The target is a DNA-binding response regulator from Gammaproteobacteria.

Target sequence: MVKARILIIEDDLEISRLTAMYLEAENYETKIVNDGLLAIDTIKRYQPDLIILDLMLPGLDGIEICKQSRCFYFSPILVLTACADDMSEVSLLKLGADDYLTKPIHGSAH

Starting binder: MLSKEEYRKLRKELYKVRYDFLKKFEPGESEEDLKLGPKVVFALAVRPGIDVDENLDELKEQQKEVARKLGNVSDEAVDEAFDKMIEIYKKYQ

Computed backbone of the complex, before any changes:
């Protein structure tokens, strides 16, 4: 089984915890960043194999985090979005993202 | 290392393979929750420096384990998806 380090950048405590629980059940290591202002530093320190990034963060914009990280981070980025209809192939390519996940995650109330 | 344009094309082709594969999972009450595991495995397969012969085989077997836990995607479907990914990677080596 492939072990990997997954960074979750999401300000909603319930969503981030549920996402981490799903991933840890598959034996991934996870780290959560709830504050977008800490994201770039944490990417550099943690050196994740994959990032799950909420585009709708307060403070530093999730889109901006994705673009800034691509200056030095070339492993996969999966974006969290409130609506899958907003995530086209073109949008993912422009962001430098590899795929998306839709909110909310099942089992959290909707 | 791939050029910016080559990397964009690679991601586009891999996206289509993942999209077609992920459609095989039955829609449940939360289709996207059921796809978290498979999406993570496929994403890890596109990491820079991944070894096609070694790391992709490990990821393929892990995807089969994930698919079996969900109960609706065969080992053969996983094999097909990874064969397509390997073909795509070879175009950019």
């Amino acid at each position: 089984m492939v072990k990997a380090r997954i960074l979750i950048i999401e300000d909603d405590l319930e969503i981030s915890r549920l996402t981490a629980m799903y991933l840890e059940a598959e034996n991934y290591e996870t780290k959560i960043v709830n504050d977008g202002l800490l994201a770039i530093d944490t990417i550099k320190r943690y050196q994740p194999d994959l990032i799950i990034l909420d585009l709708m963060l307060p403070g530093l914009d999730g889109i901006e985090i994705c673009k800034q990280s691509r200056c030095f981070y070339f492993s996969p980025i999966l974006v969290l979005t409130a609506c899958a209809d907003d995530m086209s192939e073109v949008s993912l390519l422009k962001l430098g993202a590899d795929d998306y996940l839709t909110k909310p995650i099942h089992g959290s109330a909707h | 290392m791939l050029s910016k344009e080559e990397y964009r094309k690679l991601r586009k082709e891999l996206y289509k393979v993942r999209y077609d594969f992920l459609k095989k999972f039955e829609p449940g009450e939360s289709e996207e929750d059921l796809k978290l595991g498979p999406k993570v495995v496929f994403a890890l397969a596109v990491r820079p420096g991944i070894d096609v012969d070694e790391n992709l085989d490990e990821l393929k077997e892990q995807q089969k384990e994930v698919a079996r836990k969900l109960g609706n995607v065969s080992d053969e479907a996983v094999d097909e998806a990874f064969d397509k990914m390997i073909e795509i990677y070879k175009k950019y080596q």

Every structure and outcome here came from computational prediction, and none was tested in the laboratory.

## Round 1: R47->L

With R47->L, predicted binding was far weaker. This binder loop arginine had rested against target D49 and P76, forming a salt bridge with D49. The variant had no reliable placement on the target, so the loss of a polar anchor is only a possible explanation. The starting design remained the incumbent.

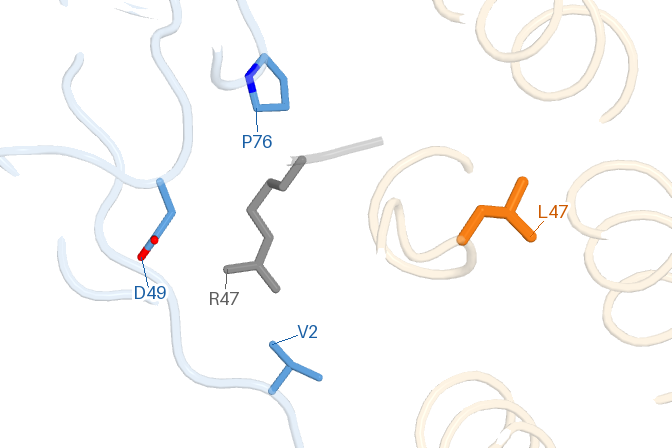
R47->L laid onto the earlier pose near target V2, D49 and P76, with the old side chain gray, the new orange and target residues blue. Each close-up shows one of several predicted models, with close polar atoms joined by dashes; the description keeps to bonds found in a majority of the models.

## Round 2: R8->S

R8->S left predicted affinity about the same. The arginine, in the binder's first helix, had only grazed target L93, and serine made no lasting contact. There was apparently little to lose, and the incumbent stayed.

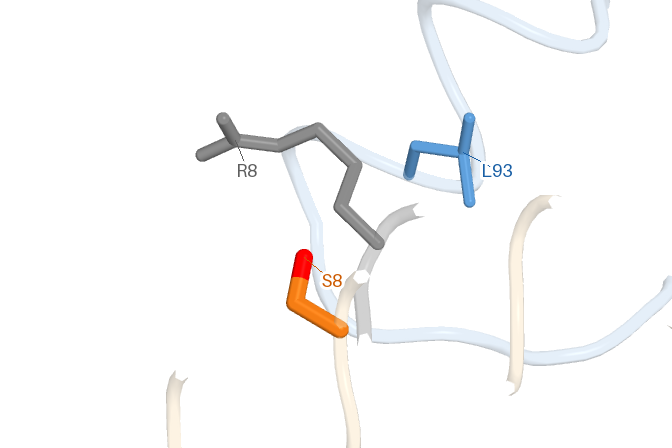
R8->S beside target L93.

## Round 3: Y15->L

Y15->L increased predicted affinity and became the incumbent. In the first helix, tyrosine had lain against target E89 and L92. Leucine kept L92 and traded E89 for D99. A smaller hydrophobic side chain may have seated the helix better, although contacts with target L78 and F74 disappeared elsewhere.

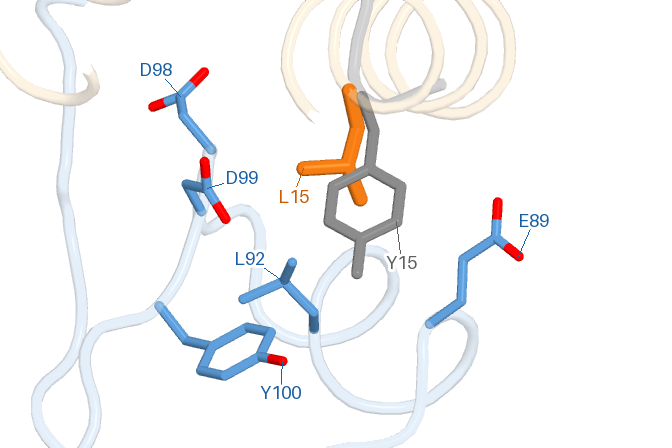
Y15->L with target E89, L92 and D98 through Y100.

## Round 4: E32->Y + P38->A + A43->L

Predicted binding was much stronger with E32->Y + P38->A + A43->L, and all three second-helix mutations were carried forward. Glutamate 32 had skimmed target T102, P104 and H106, whereas tyrosine settled on L101 and P104. Alanine 43 had reached only target P76, and leucine added L50, L78 and D99.

Position 38 made no stable contact either way, though removing proline can steady a helix. Better hydrophobic coverage was a plausible cause, but no single mutation could take the credit.

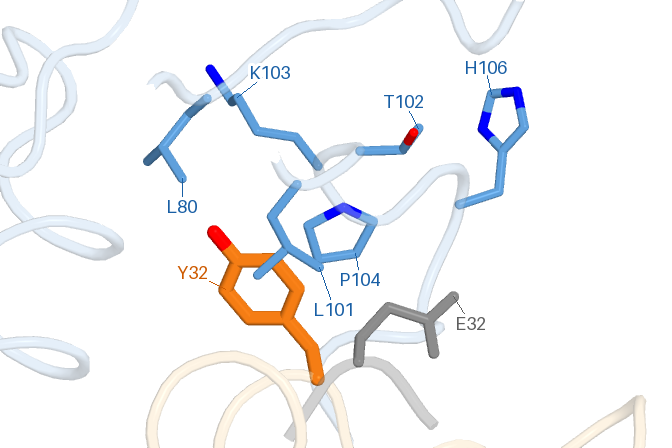
E32->Y with target L80, L101 through P104, and H106.

## Round 5: L14->F

L14->F was predicted to be helpful and joined the incumbent. Neither side chain at this first-helix position held a target contact, so any effect was presumably indirect. Elsewhere, binder R11 and R18 gained salt bridges to target D99 and E26, and the binder's own E26 gained a hydrogen bond to target Y22.

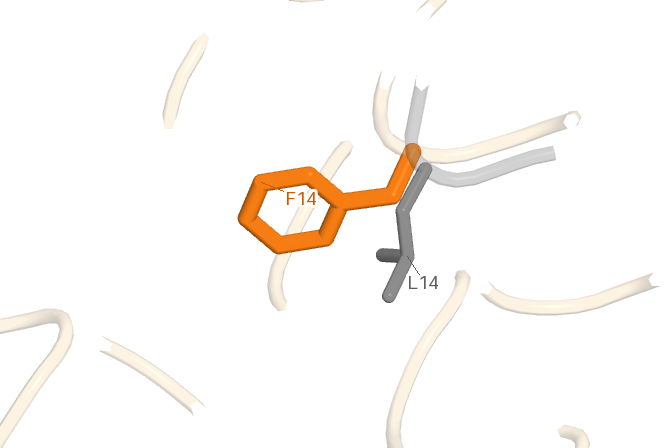
L14->F, with the old binder laid onto the new pose and no target residue close enough to show.

## Round 6: L22->F

Predicted affinity fell sharply with L22->F, which was dropped. This first-helix leucine had brushed target Y22 and E26, and phenylalanine pressed against the latter. Hydrogen bonds from binder E26 to target Y22 and from binder Y32 to target T19 vanished, suggesting that the ring disturbed the surrounding fit.

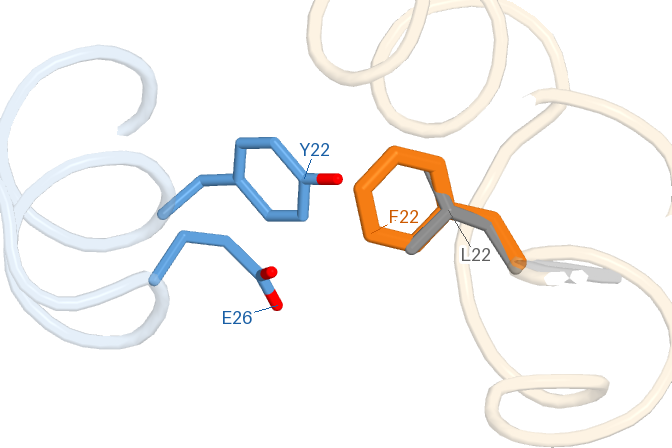
L22->F near target Y22 and E26.

## Round 7: V41->A

V41->A weakened predicted binding, and the incumbent held. Both side chains made only glancing contact with target Y28, so that contact explained little. Valine may have supported the second helix, since binder Y32 lost its hydrogen bond to target T19.

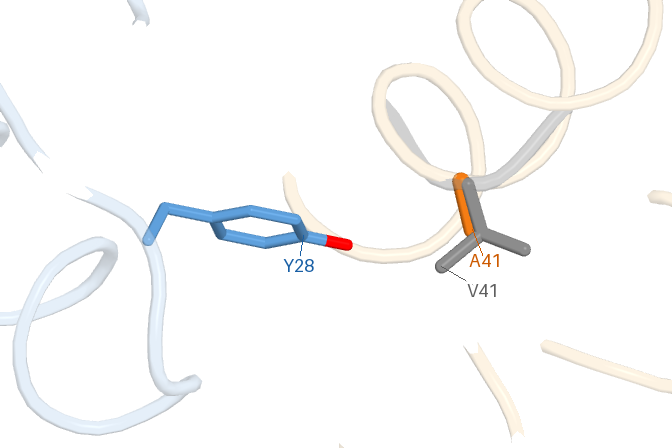
V41->A beside target Y28.

## Round 8: Y32->F + L36->Y + R47->K

Y32->F + L36->Y + R47->K was predicted to be very harmful and was discarded. Phenylalanine 32 stayed on the target's L101 to P104 stretch but lacked the hydroxyl that bonded to T19. Lysine 47 preserved the salt bridge to target D49.

In the second helix, leucine 36 had touched target L23 and L101, and tyrosine added T19, Y22, I52 and L78. That wider reach might have meant crowding, but the three effects could not be separated.

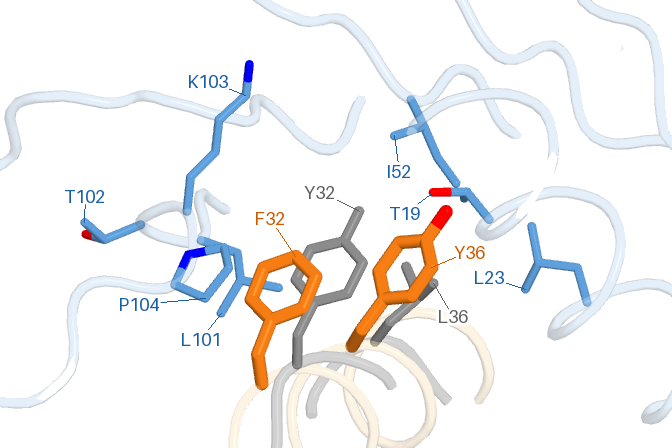
L36->Y + Y32->F with target residues including T19, L23, I52 and L101.

## Round 9: D33->L

D33->L was predicted to be harmless, though no improvement, and was not kept. Aspartate and leucine both leaned on target Y22, suggesting that this second-helix contact did not depend on charge.

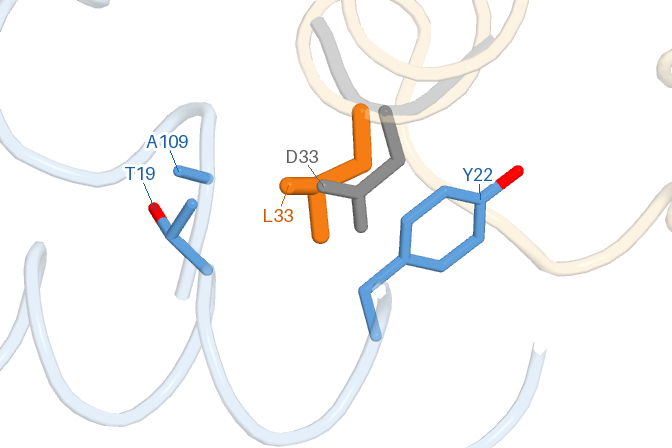
D33->L with target T19, Y22 and A109.

## Round 10: K4->Q

Predicted binding hardly moved with K4->Q. Near the start of the first helix, lysine had no persistent target contact, and glutamine just reached target E89 and L93. The position seemed peripheral, and lysine stayed.

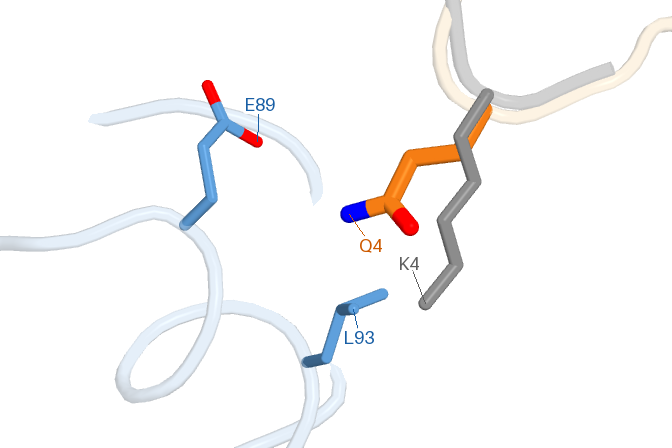
K4->Q near target E89 and L93.

## Round 11: E26->K + E61->T + E65->Y

E26->K + E61->T + E65->Y decreased predicted affinity and was set aside. In the binder's loop, lysine 26 turned a like-charge encounter with target E26 into a salt bridge, but gave up the hydrogen bond to target Y22.

In the third helix, threonine 61 loosened the contact with target M1, while tyrosine 65 replaced a hydrogen bond to target N27 with packing on M1 and N27. Lost hydrogen bonds may have outweighed the improved charge pairing.

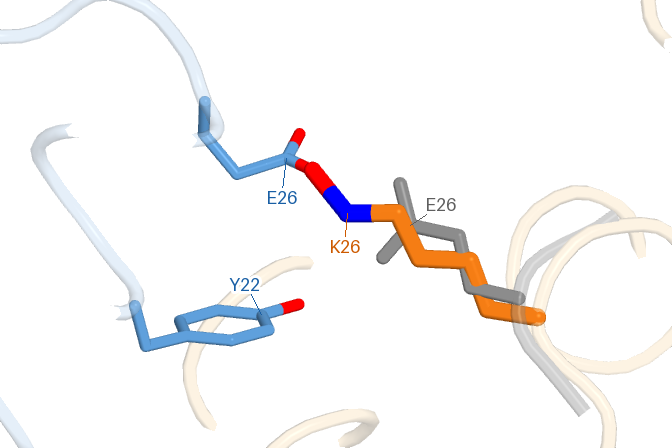
E26->K with target Y22 and E26.

## Round 12: L44->D

L44->D made no real difference to predicted affinity, so leucine was retained. It had nestled among target A4, Y28, D49 and L50, while aspartate only skirted A4, Y28 and L50. Binder V40 and P48 picked up contacts with target L23 and P76, perhaps compensating. The hydrogen bond from binder Y32 to target T19 disappeared without evident cost.

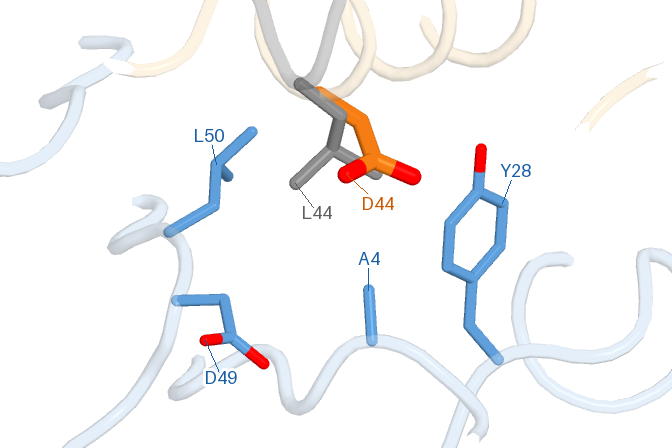
L44->D with target A4, Y28, D49 and L50.

## Round 13: Y32->F

On its own, Y32->F was predicted to be harmful, and the incumbent stood. The ring kept target L101 and P104 and exchanged K103 for L80, but could not hydrogen bond to T19. The binder shifted, and its R11 and R18 lost their salt bridges. The hydroxyl probably helped position the binder, even though round 12 had tolerated losing that bond.

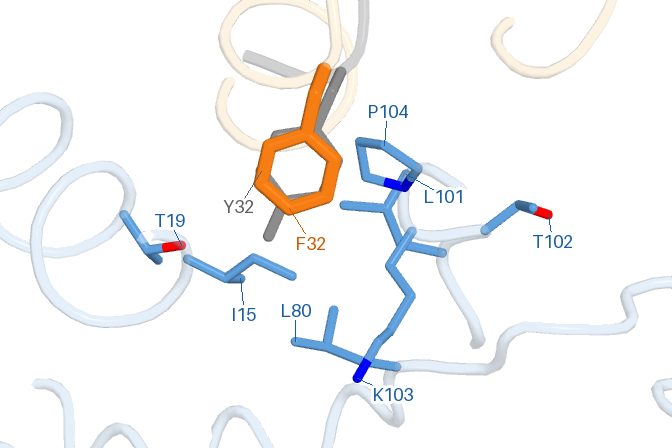
Y32->F with target residues including T19, L80, L101 and P104.

## Round 14: L44->V

Predicted binding was weaker with L44->V, which was not adopted. Valine kept target A4 and L50 but no longer reached Y28 or D49. Since aspartate had been tolerated, lost packing alone was an unconvincing explanation. Valine's branching next to the backbone may have suited the end of this helix poorly.

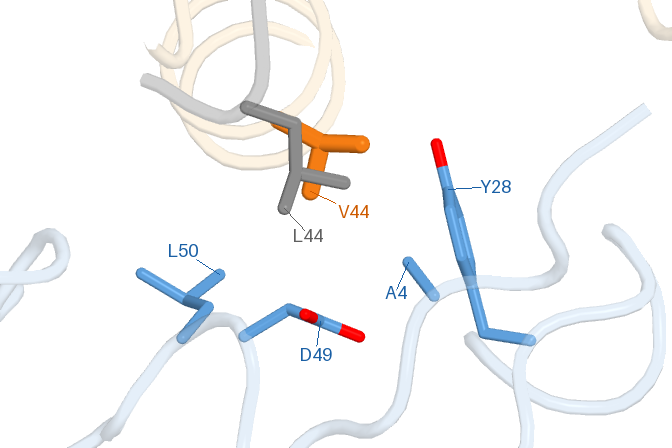
L44->V with target A4, Y28, D49 and L50.

## Round 15: L22->V

L22->V lowered predicted affinity, leaving the incumbent in place. Valine lost leucine's faint contacts with target Y22 and E26. Binder E29 took over the hydrogen bond to target Y22 from binder E26, while approaching the target's negatively charged E26. With both larger and smaller replacements faring worse, leucine seemed to fit this spot best.

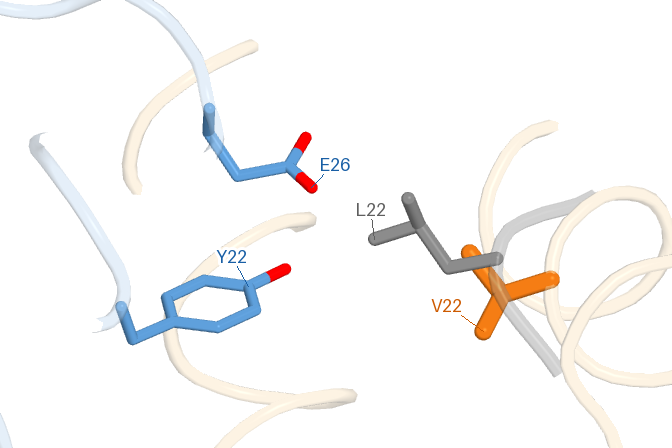
L22->V near target Y22 and E26.

## Round 16: D33->Q + L34->I + R47->I

D33->Q + L34->I + R47->I weakened predicted binding and was rejected. Glutamine 33 still lay on target Y22, and position 34 remained off the interface. Isoleucine 47 kept target P76 but lost D49, and the binder shifted. Round 1 made the hydrophobic replacement of arginine a likely culprit, though it was not isolated here.

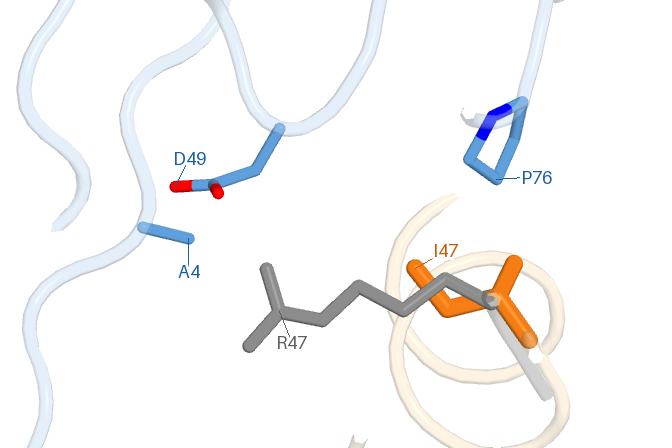
R47->I with target A4, D49 and P76.

## Round 17: E26->N + L43->I + Q62->I

Predicted affinity dropped steeply with E26->N + L43->I + Q62->I, so none was kept. Asparagine 26 lost the hydrogen bond to target Y22, and isoleucine 43 retained target P76 and L78 but not L50.

In the third helix, glutamine 62 had touched target M1 and hydrogen bonded to V2's backbone and, through its own backbone, to N27. Isoleucine merely rested on N27, and neighboring binder Q63 and E65 lost hydrogen bonds too. Any of these losses could have contributed.

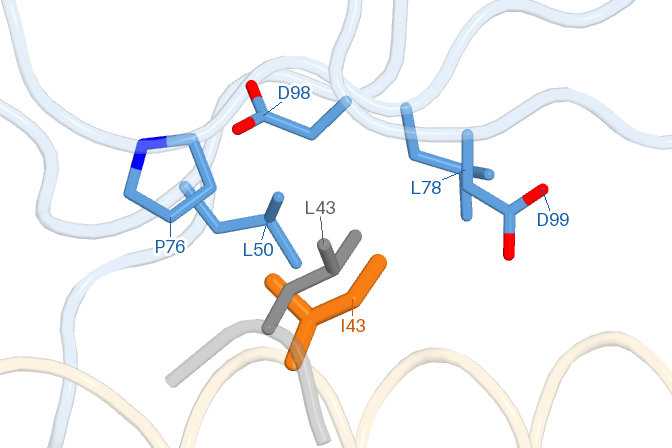
L43->I with target L50, P76, L78, D98 and D99.

## Round 18: D53->E

D53->E strengthened predicted binding and became the incumbent. Neither acid at this third-helix position had a stable target contact. Binder L43 regained target D99, while binder K39 lost target L78 and R47 lost its salt bridge to D49. These contacts did not explain the gain, though glutamate generally favors helices more than aspartate does.

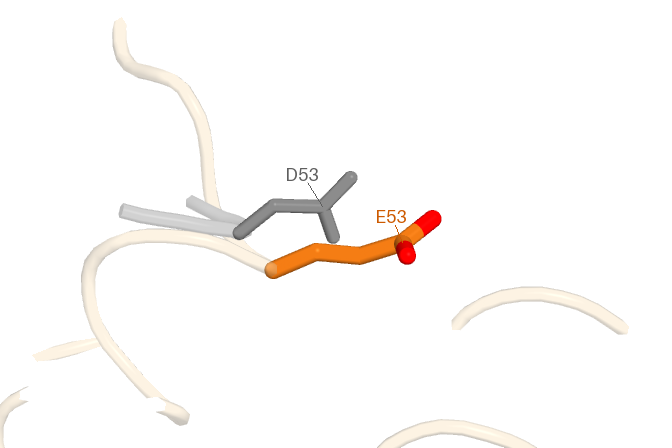
D53->E, with no target residue close enough to show.

## The final design

That last incumbent was the best overall, with a confidently modelled interface and far stronger predicted binding than the start. It carried L14->F + Y15->L + E32->Y + P38->A + A43->L + D53->E.

Final binder: MLSKEEYRKLRKEFLKVRYDFLKKFEPGESEYDLKLGAKVVFLLAVRPGIDVEENLDELKEQQKEVARKLGNVSDEAVDEAFDKMIEIYKKYQ

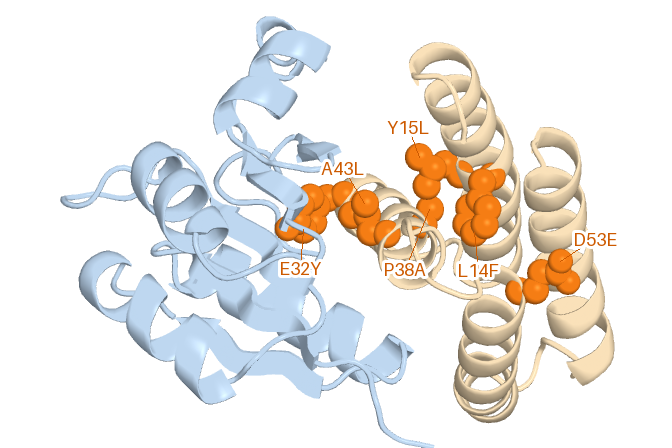
The final complex, with the target pale blue, the binder pale orange and changed side chains as orange spheres.

The predictions favored a largely hydrophobic second helix. Binder L36 covered target L23 and L101, V40 met Y28, and L43 lay across L50, P76 and L78. Position 32 preferred tyrosine, with its ring on target L101 and P104 and its hydroxyl toward T19.

Polar contacts surrounded this core. Binder R11 and K39 paired with target D99, R18 paired with target E26, and Q62 bonded to the backbone of target V2. Arginine was favored at binder position 47, where it ended up hydrogen bonded to target S75, so its D49 salt bridge appeared dispensable.

Away from the core, the predictions favored F14, L15, L22, V41 and E53 in the binder, while tolerating changes at 4, 8 and 33. They argued against leucine at 47, phenylalanine at 22 or 32, and valine at 22 or 44, and against trusting added contacts or a new salt bridge as evidence of a better design.